The target was GDP-mannose pyrophosphatase from Thermoanaerobaculum, possibly just one domain of it: MEEDVQGNVAFAGKLLSVEVHRVRLRQGQEAVREVVRHPGAVVILPVLPDGRVVLVRQFRFAVGEALWELPAGTLHAGEEPLACAQRELAEETGFRGELIPLGAFYSAPGFCDEKLHAFLATNLNAGKTNWDEDEELELGLFTPEELAVAIGQGQIRDAKSLACLLLAQLAGLFALPQGQ

The starting design was a 76-residue minibinder: GFSEEEERDLLRFIFDVLSGLANPPSDEEIEEIYEILKSDPDVYAKFQALIKLWKAGKDISLAAAQEIYDRVKALQ

This is the structural model for those sequences.
């Protein structure tokens, strides 16, 4: 364990904050830890009746590219992960469904405390969507075969999407084709 | 009741979603699909149950939509 000696907020933004801590290591020396505080998030694996997976195309300013990702979003203050997952699924895809928890994981714990709560969404329903029409999100419907190929070719480069797919597969709730 | 235009709109939604967004059916294809749908009373009745929910602003099951999609595709 590292002992927190002194900490300060170096930045407080709309989404996240940055703290700088001095910590004492096991052998008594001090080090600096730069920590990003994040409210937490959900990631959702939506599966259509025929086994296709719904992905969204998301421009990510931080890396300067559009990525194919599973639907995801940040928790509101006090929001339960399950409620967040239903809300984000509906906002990004226009679908609702039965949400099955797959577990949780950290996105980048070396410097950020963002915790992702992963869900499988099945028995999907659709309504007249109120997607924000000026949202640039576009949906992609990937068969498991197409998804496996895209992953193998490095076209799915979003870690939370890959982790969510892995958790679903190990739980026996989703399968990617083998040998790709 | 529902107009034919409203029925075509829901049918377009079902086929847009379930055929994938890359190749949405043309207006001519939707018209052809609609005639196939109407030619099968069992499938058409199931479709009418869905449009009732849709018009009421309620969600429709994608499993039920998939069934209609699959039945129509089998008749093409």
């Amino acid at each position: 364990m590292e002992e927190d000696v002194q900490g300060n907020v170096a930045f407080a933004g709309k989404l996240l904050s940055v703290e700088v801590h001095r910590v004492r290591l096991r052998q008594g020396q001090e080090a600096v830890r730069e920590v990003v505080r994040h409210p937490g998030a959900v990631v959702i694996l939506p599966v259509l009746p025929d086994g296709r997976v719904v992905l969204v195309r998301q421009f990510r300013f931080a890396v300067g590219e559009a990525l194919w990702e599973l639907p995801a979003g940040t928790l509101h203050a006090g929001e339960e992960p399950l409620a967040c997952a239903q809300r984000e699924l509906a906002e990004e895809t226009g679908f609702r469904g039965e949400l099955i928890p797959l577990g949780a994981f950290y996105s980048a714990p070396g410097f950020c405390d963002e915790k992702l709560h992963a869900f499988l969404a099945t028995n999907l329903n659709a309504g007249k969507t109120n997607w924000d029409e000026d949202e640039e999100l576009e949906l992609g419907l990937f068969t498991p075969e197409e998804l496996a190929v895209a992953i193998g070719q490095g076209q799915i480069r979003d870690a939370k999407s890959l982790a969510c797919l892995l958790l679903a597969q190990l739980a026996g709730l989703f399968a990617l084709p083998q040998g790709q | 009741g529902f107009s034919e235009e409203e029925e075509r709109d829901l049918l377009r939604f079902i086929f847009d979603v379930l055929s994938g967004l890359a190749n949405p059916p043309s207006d001519e294809e939707i018209e052809e699909i609609y005639e196939i749908l109407k030619s099968d009373p069992d499938v058409y009745a199931k479709f009418q149950a869905l449009i009732k929910l849709w018009k009421a602003g309620k969600d429709i099951s994608l499993a039920a939509a998939q069934e209609i999609y699959d039945r129509v595709k089998a008749l093409q």

The site combined the target's strand residues Leu48, Arg52, Leu139 and Leu141, helical Lys128 and Trp131, and loop residues Pro49, Asp50, Phe95, Arg96 and Leu124 through Gly127. The binder met it with helices 1, 3 and 4 and nearby loops, and its Ile60 and Leu62 formed backbone hydrogen bonds with the target's Ala126 and Leu124. All structures and binding effects described here were computed, not measured. Each mutant was built on the baseline, the best design up to that point. Swapped residues always belong to the binder, and their partners to the target.

The first mutant, Lys55 to Glu with Gln66 to Leu, made the modelled interaction much stronger. Lys55 in helix 3 had no lasting partner, whereas Glu formed a salt bridge with the target's Lys128. In helix 4, Leu66 lay against Pro49 and Asp50 as Gln had, offering the proline ring a more hydrophobic neighbor. The binder's Asp59 also gained a hydrogen bond to the Gly127 backbone. Either swap could have helped, and both entered the baseline.

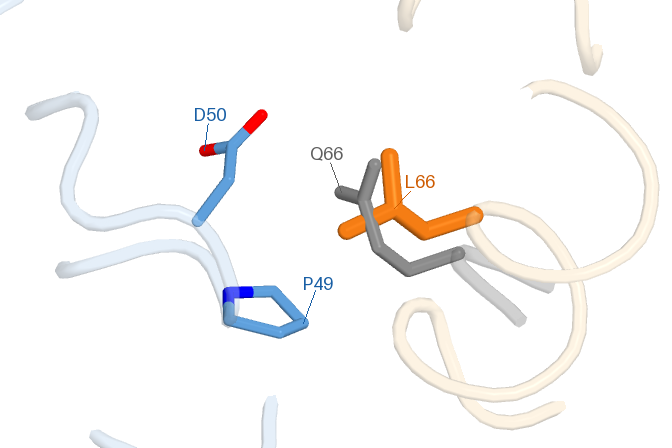
Gln66 to Leu beside Pro49 and Asp50, with the old side chain gray, the new one orange and target residues blue. These views use one predicted model apiece and draw its polar contacts as dashes; the discussion ignores those that don't recur across predictions.

Glu55 to Leu with Asp59 to Tyr had a large negative predicted effect. Leu55 gave up the salt bridge and only grazed Lys128. Asp59, in the loop before helix 4, had paired with Arg96 while resting against Asn125 and Ala126. Tyr hydrogen-bonded to Arg96 and Asn130 instead, but lost the charge pairing and the bond to the Gly127 backbone.

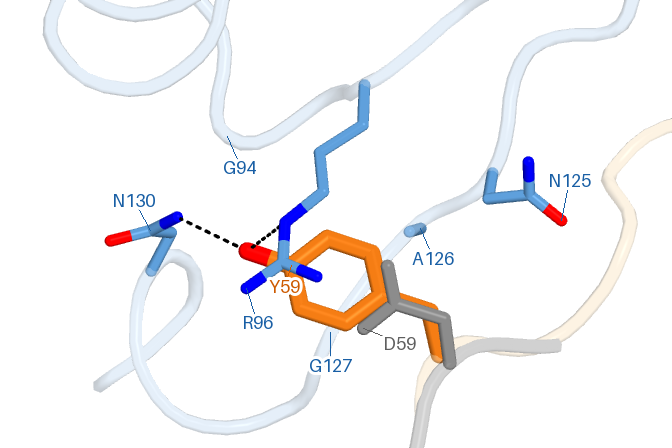
Asp59 to Tyr among the target's Arg96, Asn125, Ala126, Gly127 and Asn130.

Leu21 to Pro with Trp54 to Tyr was expected to reduce affinity. Pro21, in the loop after helix 1, kept the contact with Leu139 and added Gly140. Tyr54 in helix 3 covered Gly127 and Lys128, as Trp had. The contacts did not explain the decline, though the smaller ring may have covered that stretch less well.

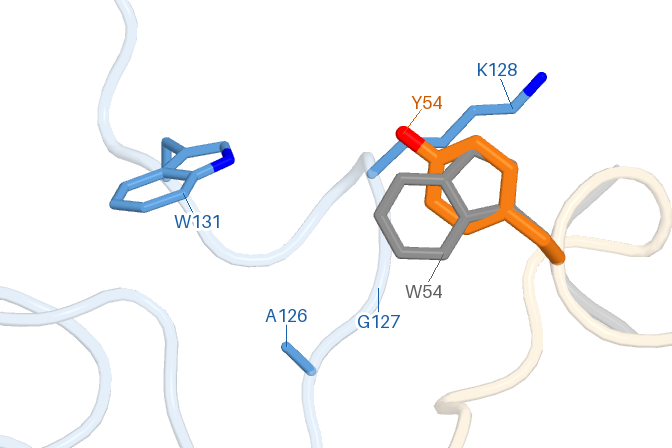
Trp54 to Tyr near the target's Ala126, Gly127, Lys128 and Trp131.

With Phe13 to Leu and Asp59 to Leu, the modelled interaction became far weaker. Phe13 in helix 1 had spanned Ala126 and Trp131, while Leu reached only Trp131. Leu59 stayed against Asn125 and Ala126, but its hydrocarbon side chain could bond with neither Arg96 nor the Gly127 backbone. Both losses plausibly mattered.

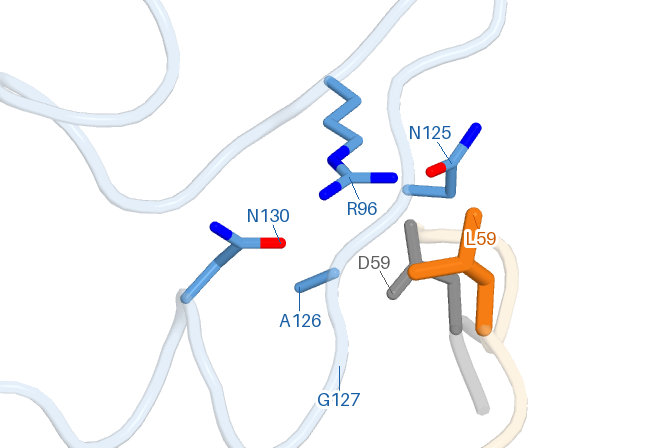
Asp59 to Leu with the target's Arg96, Asn125, Ala126 and Gly127.

Leu18 to Glu with Asp59 to Val also had a strongly negative predicted effect. The binder could not be placed reliably, so the new contacts were unknown. Leu18 in helix 1 had hydrogen-bonded to Arg52 through its backbone. Glu may have brought unwelcome charge near the target's Asp50, while Val removed the polar group at 59.

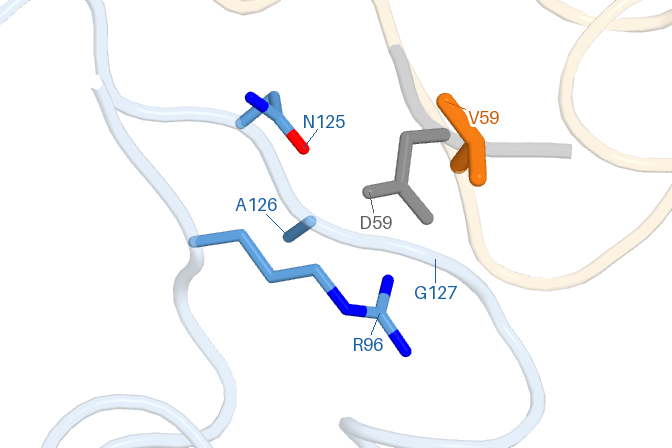
Asp59 to Val, laid onto the baseline's pose, near the target's Arg96, Asn125 and Ala126.

Leu21 to Ala with Asp59 to Glu left predicted affinity about the same, and the baseline stood. Ala21 no longer reached Leu139. Glu59 preserved the Arg96 salt bridge and hydrogen-bonded to Asn130 in place of Gly127. A longer acid seemed acceptable here, and the Leu139 contact dispensable, unless the two effects cancelled.

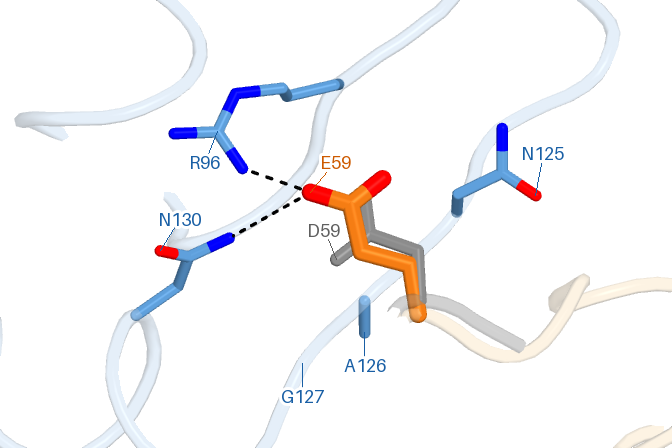
Asp59 to Glu near the target's Arg96, Asn125, Ala126 and Asn130.

Asp59 to Asn with Ile60 to Ser was expected to reduce affinity sharply. No trustworthy binding arrangement emerged. Asn removed the charge facing Arg96, and Ser replaced the residue whose backbone had bonded to Ala126. Ser could make that bond in principle, but losing the branched hydrophobic side chain may have loosened the loop.

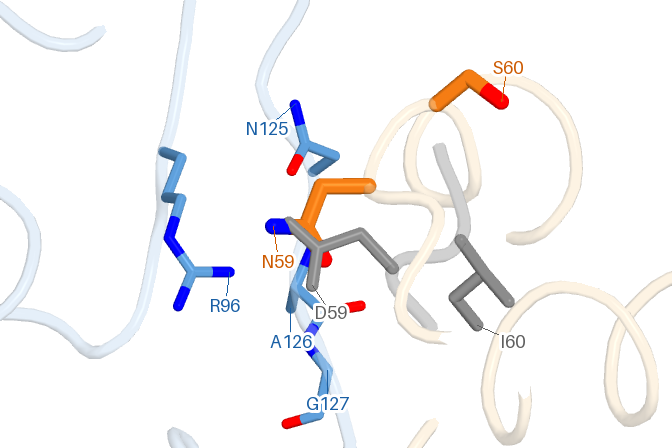
Asp59 to Asn and Ile60 to Ser, laid onto the baseline's pose, near the target's Arg96 and Asn125 through Gly127.

The modelled interaction was much weaker after Glu55 to Trp and Leu66 to Arg. Again the binder's position was uncertain. Trp could not pair by charge with Lys128, and Arg put a long, charged chain where Leu had met Pro49. The neighboring Asp50 apparently offered no rescue, though the blame could not be divided.

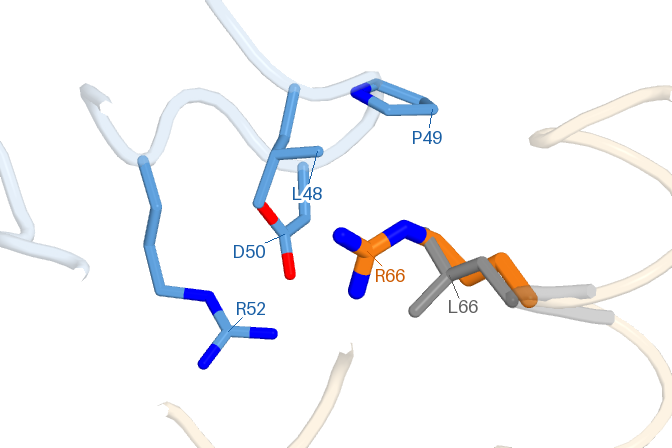
Leu66 to Arg, laid onto the baseline's pose, near the target's Leu48, Pro49, Asp50 and Arg52.

For Asp59 to Glu with Ser61 to Asp, the predicted effect was negative. Glu59 held the Arg96 salt bridge but not the Gly127 bond, and loop residue 61 only skimmed Leu124 and Asn125 in either form. Since Glu59 had been tolerated earlier, suspicion fell on Asp61, perhaps for crowding the loop with negative charge.

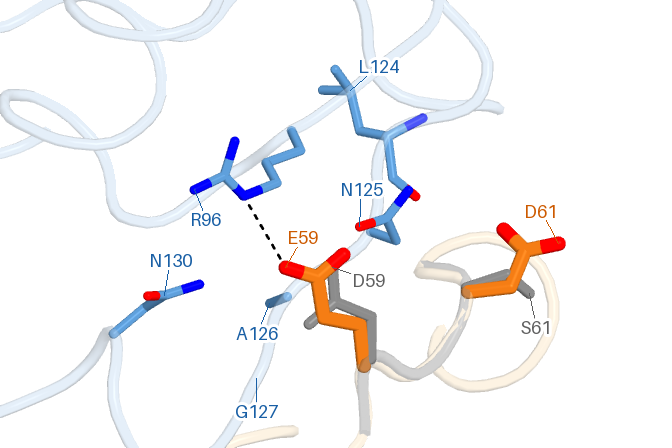
Asp59 to Glu and Ser61 to Asp near the target's Arg96, Leu124, Asn125 and Ala126.

Gly20 to Ala with Ala63 to Thr weakened the modelled interaction. Gly20, just past helix 1, had brushed Arg52 and Leu141, whereas Ala pressed against Gly140 and Leu141. Thr63 in helix 4 kept the Pro49 contact. However, the binder's Leu21 lost Leu139 and its Asp59 lost the Gly127 bond, suggesting that the added bulk had shifted the fit.

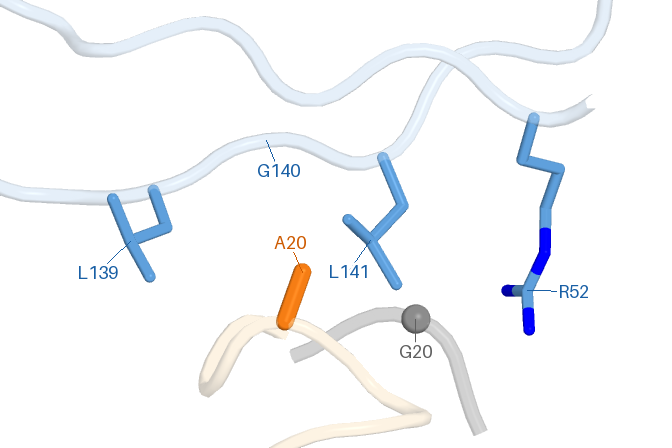
Gly20 to Ala near the target's Arg52, Leu139, Gly140 and Leu141.

Lower affinity was expected from Phe13 to Val with Leu21 to Met. Val13 retained Trp131 but lost Ala126, as Leu13 had, and Met21 made only glancing contact with Leu139. Given the earlier tolerance of Ala21, the missing aromatic ring at 13 seemed the likelier cause.

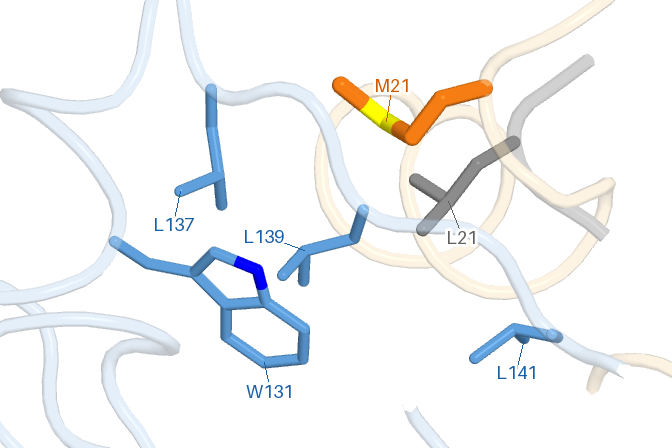
Leu21 to Met near the target's Trp131, Leu137, Leu139 and Leu141.

Glu55 to Val with Asp59 to Asn had essentially no predicted effect, so the baseline stayed. Val55 lost touch with Lys128. Asn59 gave up Arg96 but hydrogen-bonded to Asn125 and kept the Gly127 bond. Both salt bridges were thus gone at little apparent cost, which suggested that a compact hydrogen-bonding residue could suffice at 59. It also made Ser60 the main suspect in the earlier Asn59 mutant.

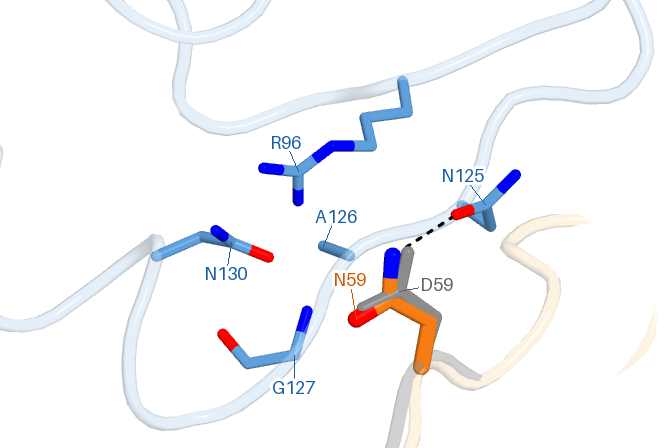
Asp59 to Asn near the target's Arg96, Asn125, Ala126 and Gly127.

Ala64 to Asp with Asp70 to Asn was expected to enhance affinity. Neither helix 4 position had a persistent target contact before or after, so contacts gave no explanation. Asp near a helix's amino end often stabilizes it, which was one possible indirect cause. Both swaps joined the baseline.

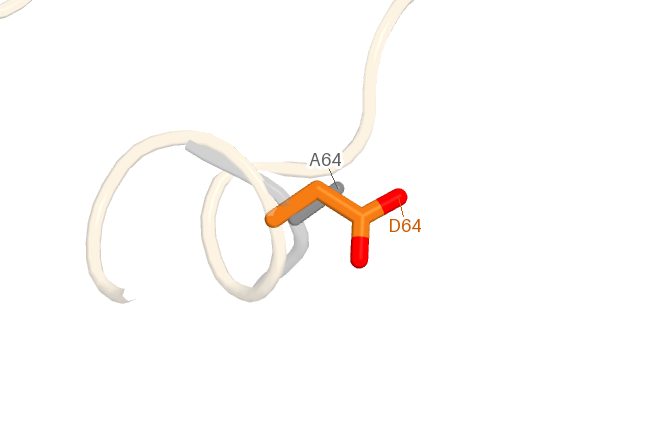
Ala64 to Asp, with no target residue close enough to be drawn.

After Leu21 to Pro and Pro24 to Ala, the modelled interaction was about unchanged, and neither swap was kept. In this baseline Leu21 touched Trp131, Leu139 and Leu141, while Pro retained only Leu139. Loop residue 24 had no regular partner either way. This tolerance of Pro21 pointed to Tyr54 as the likelier liability in their earlier pairing.

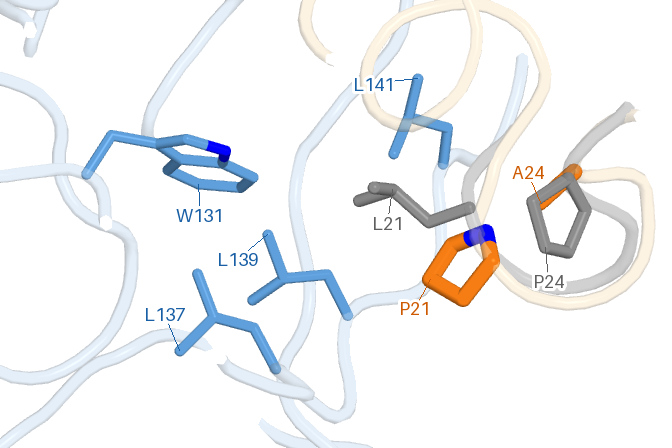
Leu21 to Pro and Pro24 to Ala, with the target's Trp131, Leu137, Leu139 and Leu141.

The predicted effect of Leu18 to Trp with Ile33 to Leu was positive. Leu18 had offered only its backbone bond to Arg52. Trp kept that bond and spread its broad ring over Leu48, Pro49, Asp50 and Arg52. The binder's Trp54 also gained Ala126, and its Leu62 traded Leu48 for Pro49 and Asn125. Residue 33 in helix 2 remained off the interface, making Trp18 the probable, though not isolated, contributor. Both swaps were carried forward.

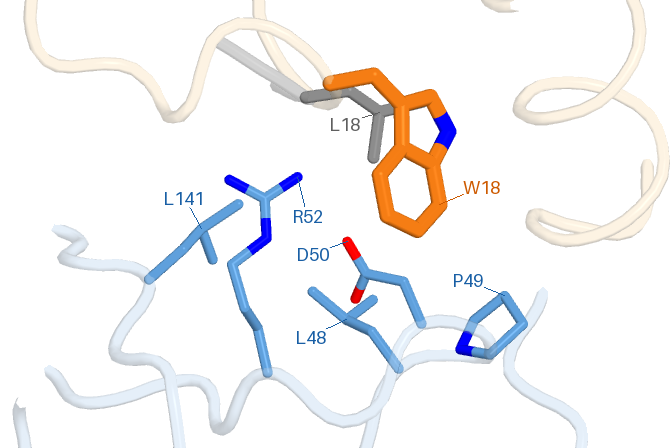
Leu18 to Trp beside the target's Leu48, Pro49, Asp50 and Arg52.

Ser19 to Gly with Leu66 to Ile gave a weaker modelled interaction. Gly19 lost the faint contact Ser had made with Arg52, and may have destabilized the end of helix 1. Ile66 touched Asp50 as well as Pro49, but the binder's Trp18 lost its packing against Leu48 and Asp50, hydrogen-bonding to Asp50 instead. A less snug tryptophan may have been the cost.

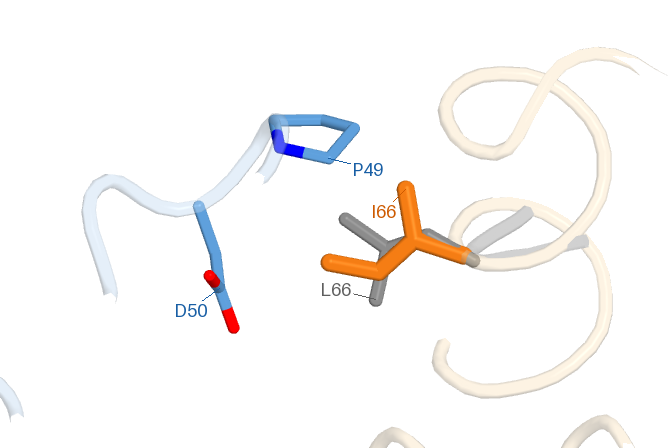
Leu66 to Ile beside the target's Pro49 and Asp50.

Trp18 to Leu with Trp54 to Tyr was expected to reduce affinity. Leu18 kept only the backbone bond to Arg52. Tyr54 held Gly127 and Lys128 but lost Ala126, and the binder's Leu21 slipped off Leu141. The result fitted a preference for large rings at both positions, without separating them.

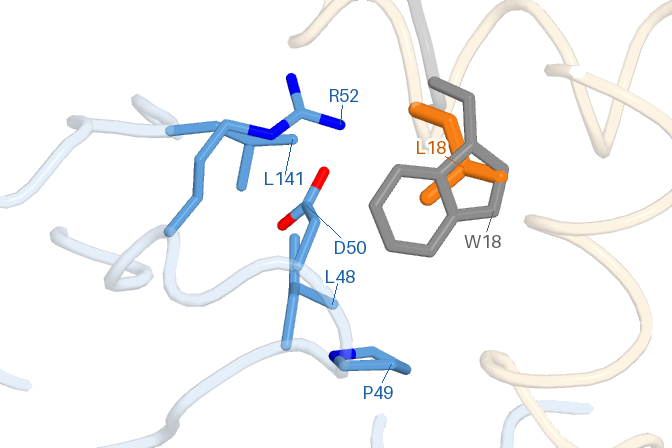
Trp18 to Leu near the target's Leu48, Pro49, Asp50 and Arg52.

The best design overall was the mutant that introduced Trp18 and Leu33, which also carried Glu55, Asp64, Leu66 and Asn70. Its interface was modelled with confidence, and its predicted interaction was far stronger than the starting design's: GFSEEEERDLLRFIFDVWSGLANPPSDEEIEELYEILKSDPDVYAKFQALIKLWEAGKDISLADALEIYNRVKALQ

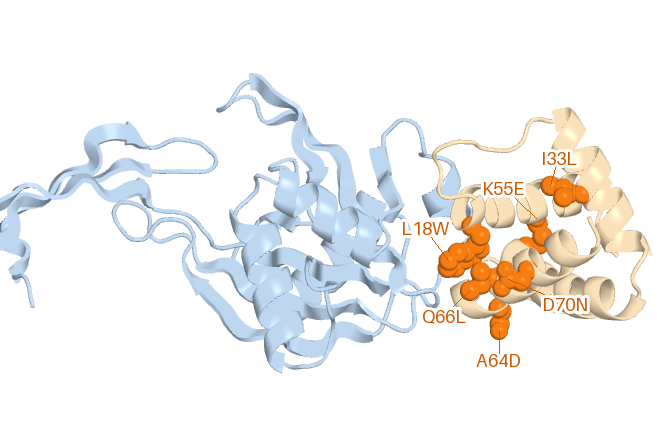
The final complex, with the target pale blue, the binder pale orange and side chains that differ from the start as orange spheres.

Taken together, and bearing in mind that swaps came in pairs, the predictions favored large aromatic side chains on the binder: Phe13 against the target's Ala126 and Trp131, Trp18 over Leu48 through Asp50 and Arg52, and Trp54 along Ala126 through Lys128. They favored keeping Ile60 and Leu62, whose backbones bonded to Ala126 and Leu124, with Leu62, Ala63 and Leu66 giving Pro49 hydrophobic cover. Position 59 suited Asp, with Glu or Asn acceptable in some pairings. Glu55 complemented Lys128 but appeared replaceable, as did Leu21. The predictions disfavored mutants with smaller side chains at 13 or 54, hydrophobic or aromatic ones at 59, Ser at 60, charge at 18, 61 or 66, or extra bulk at 20 and 63.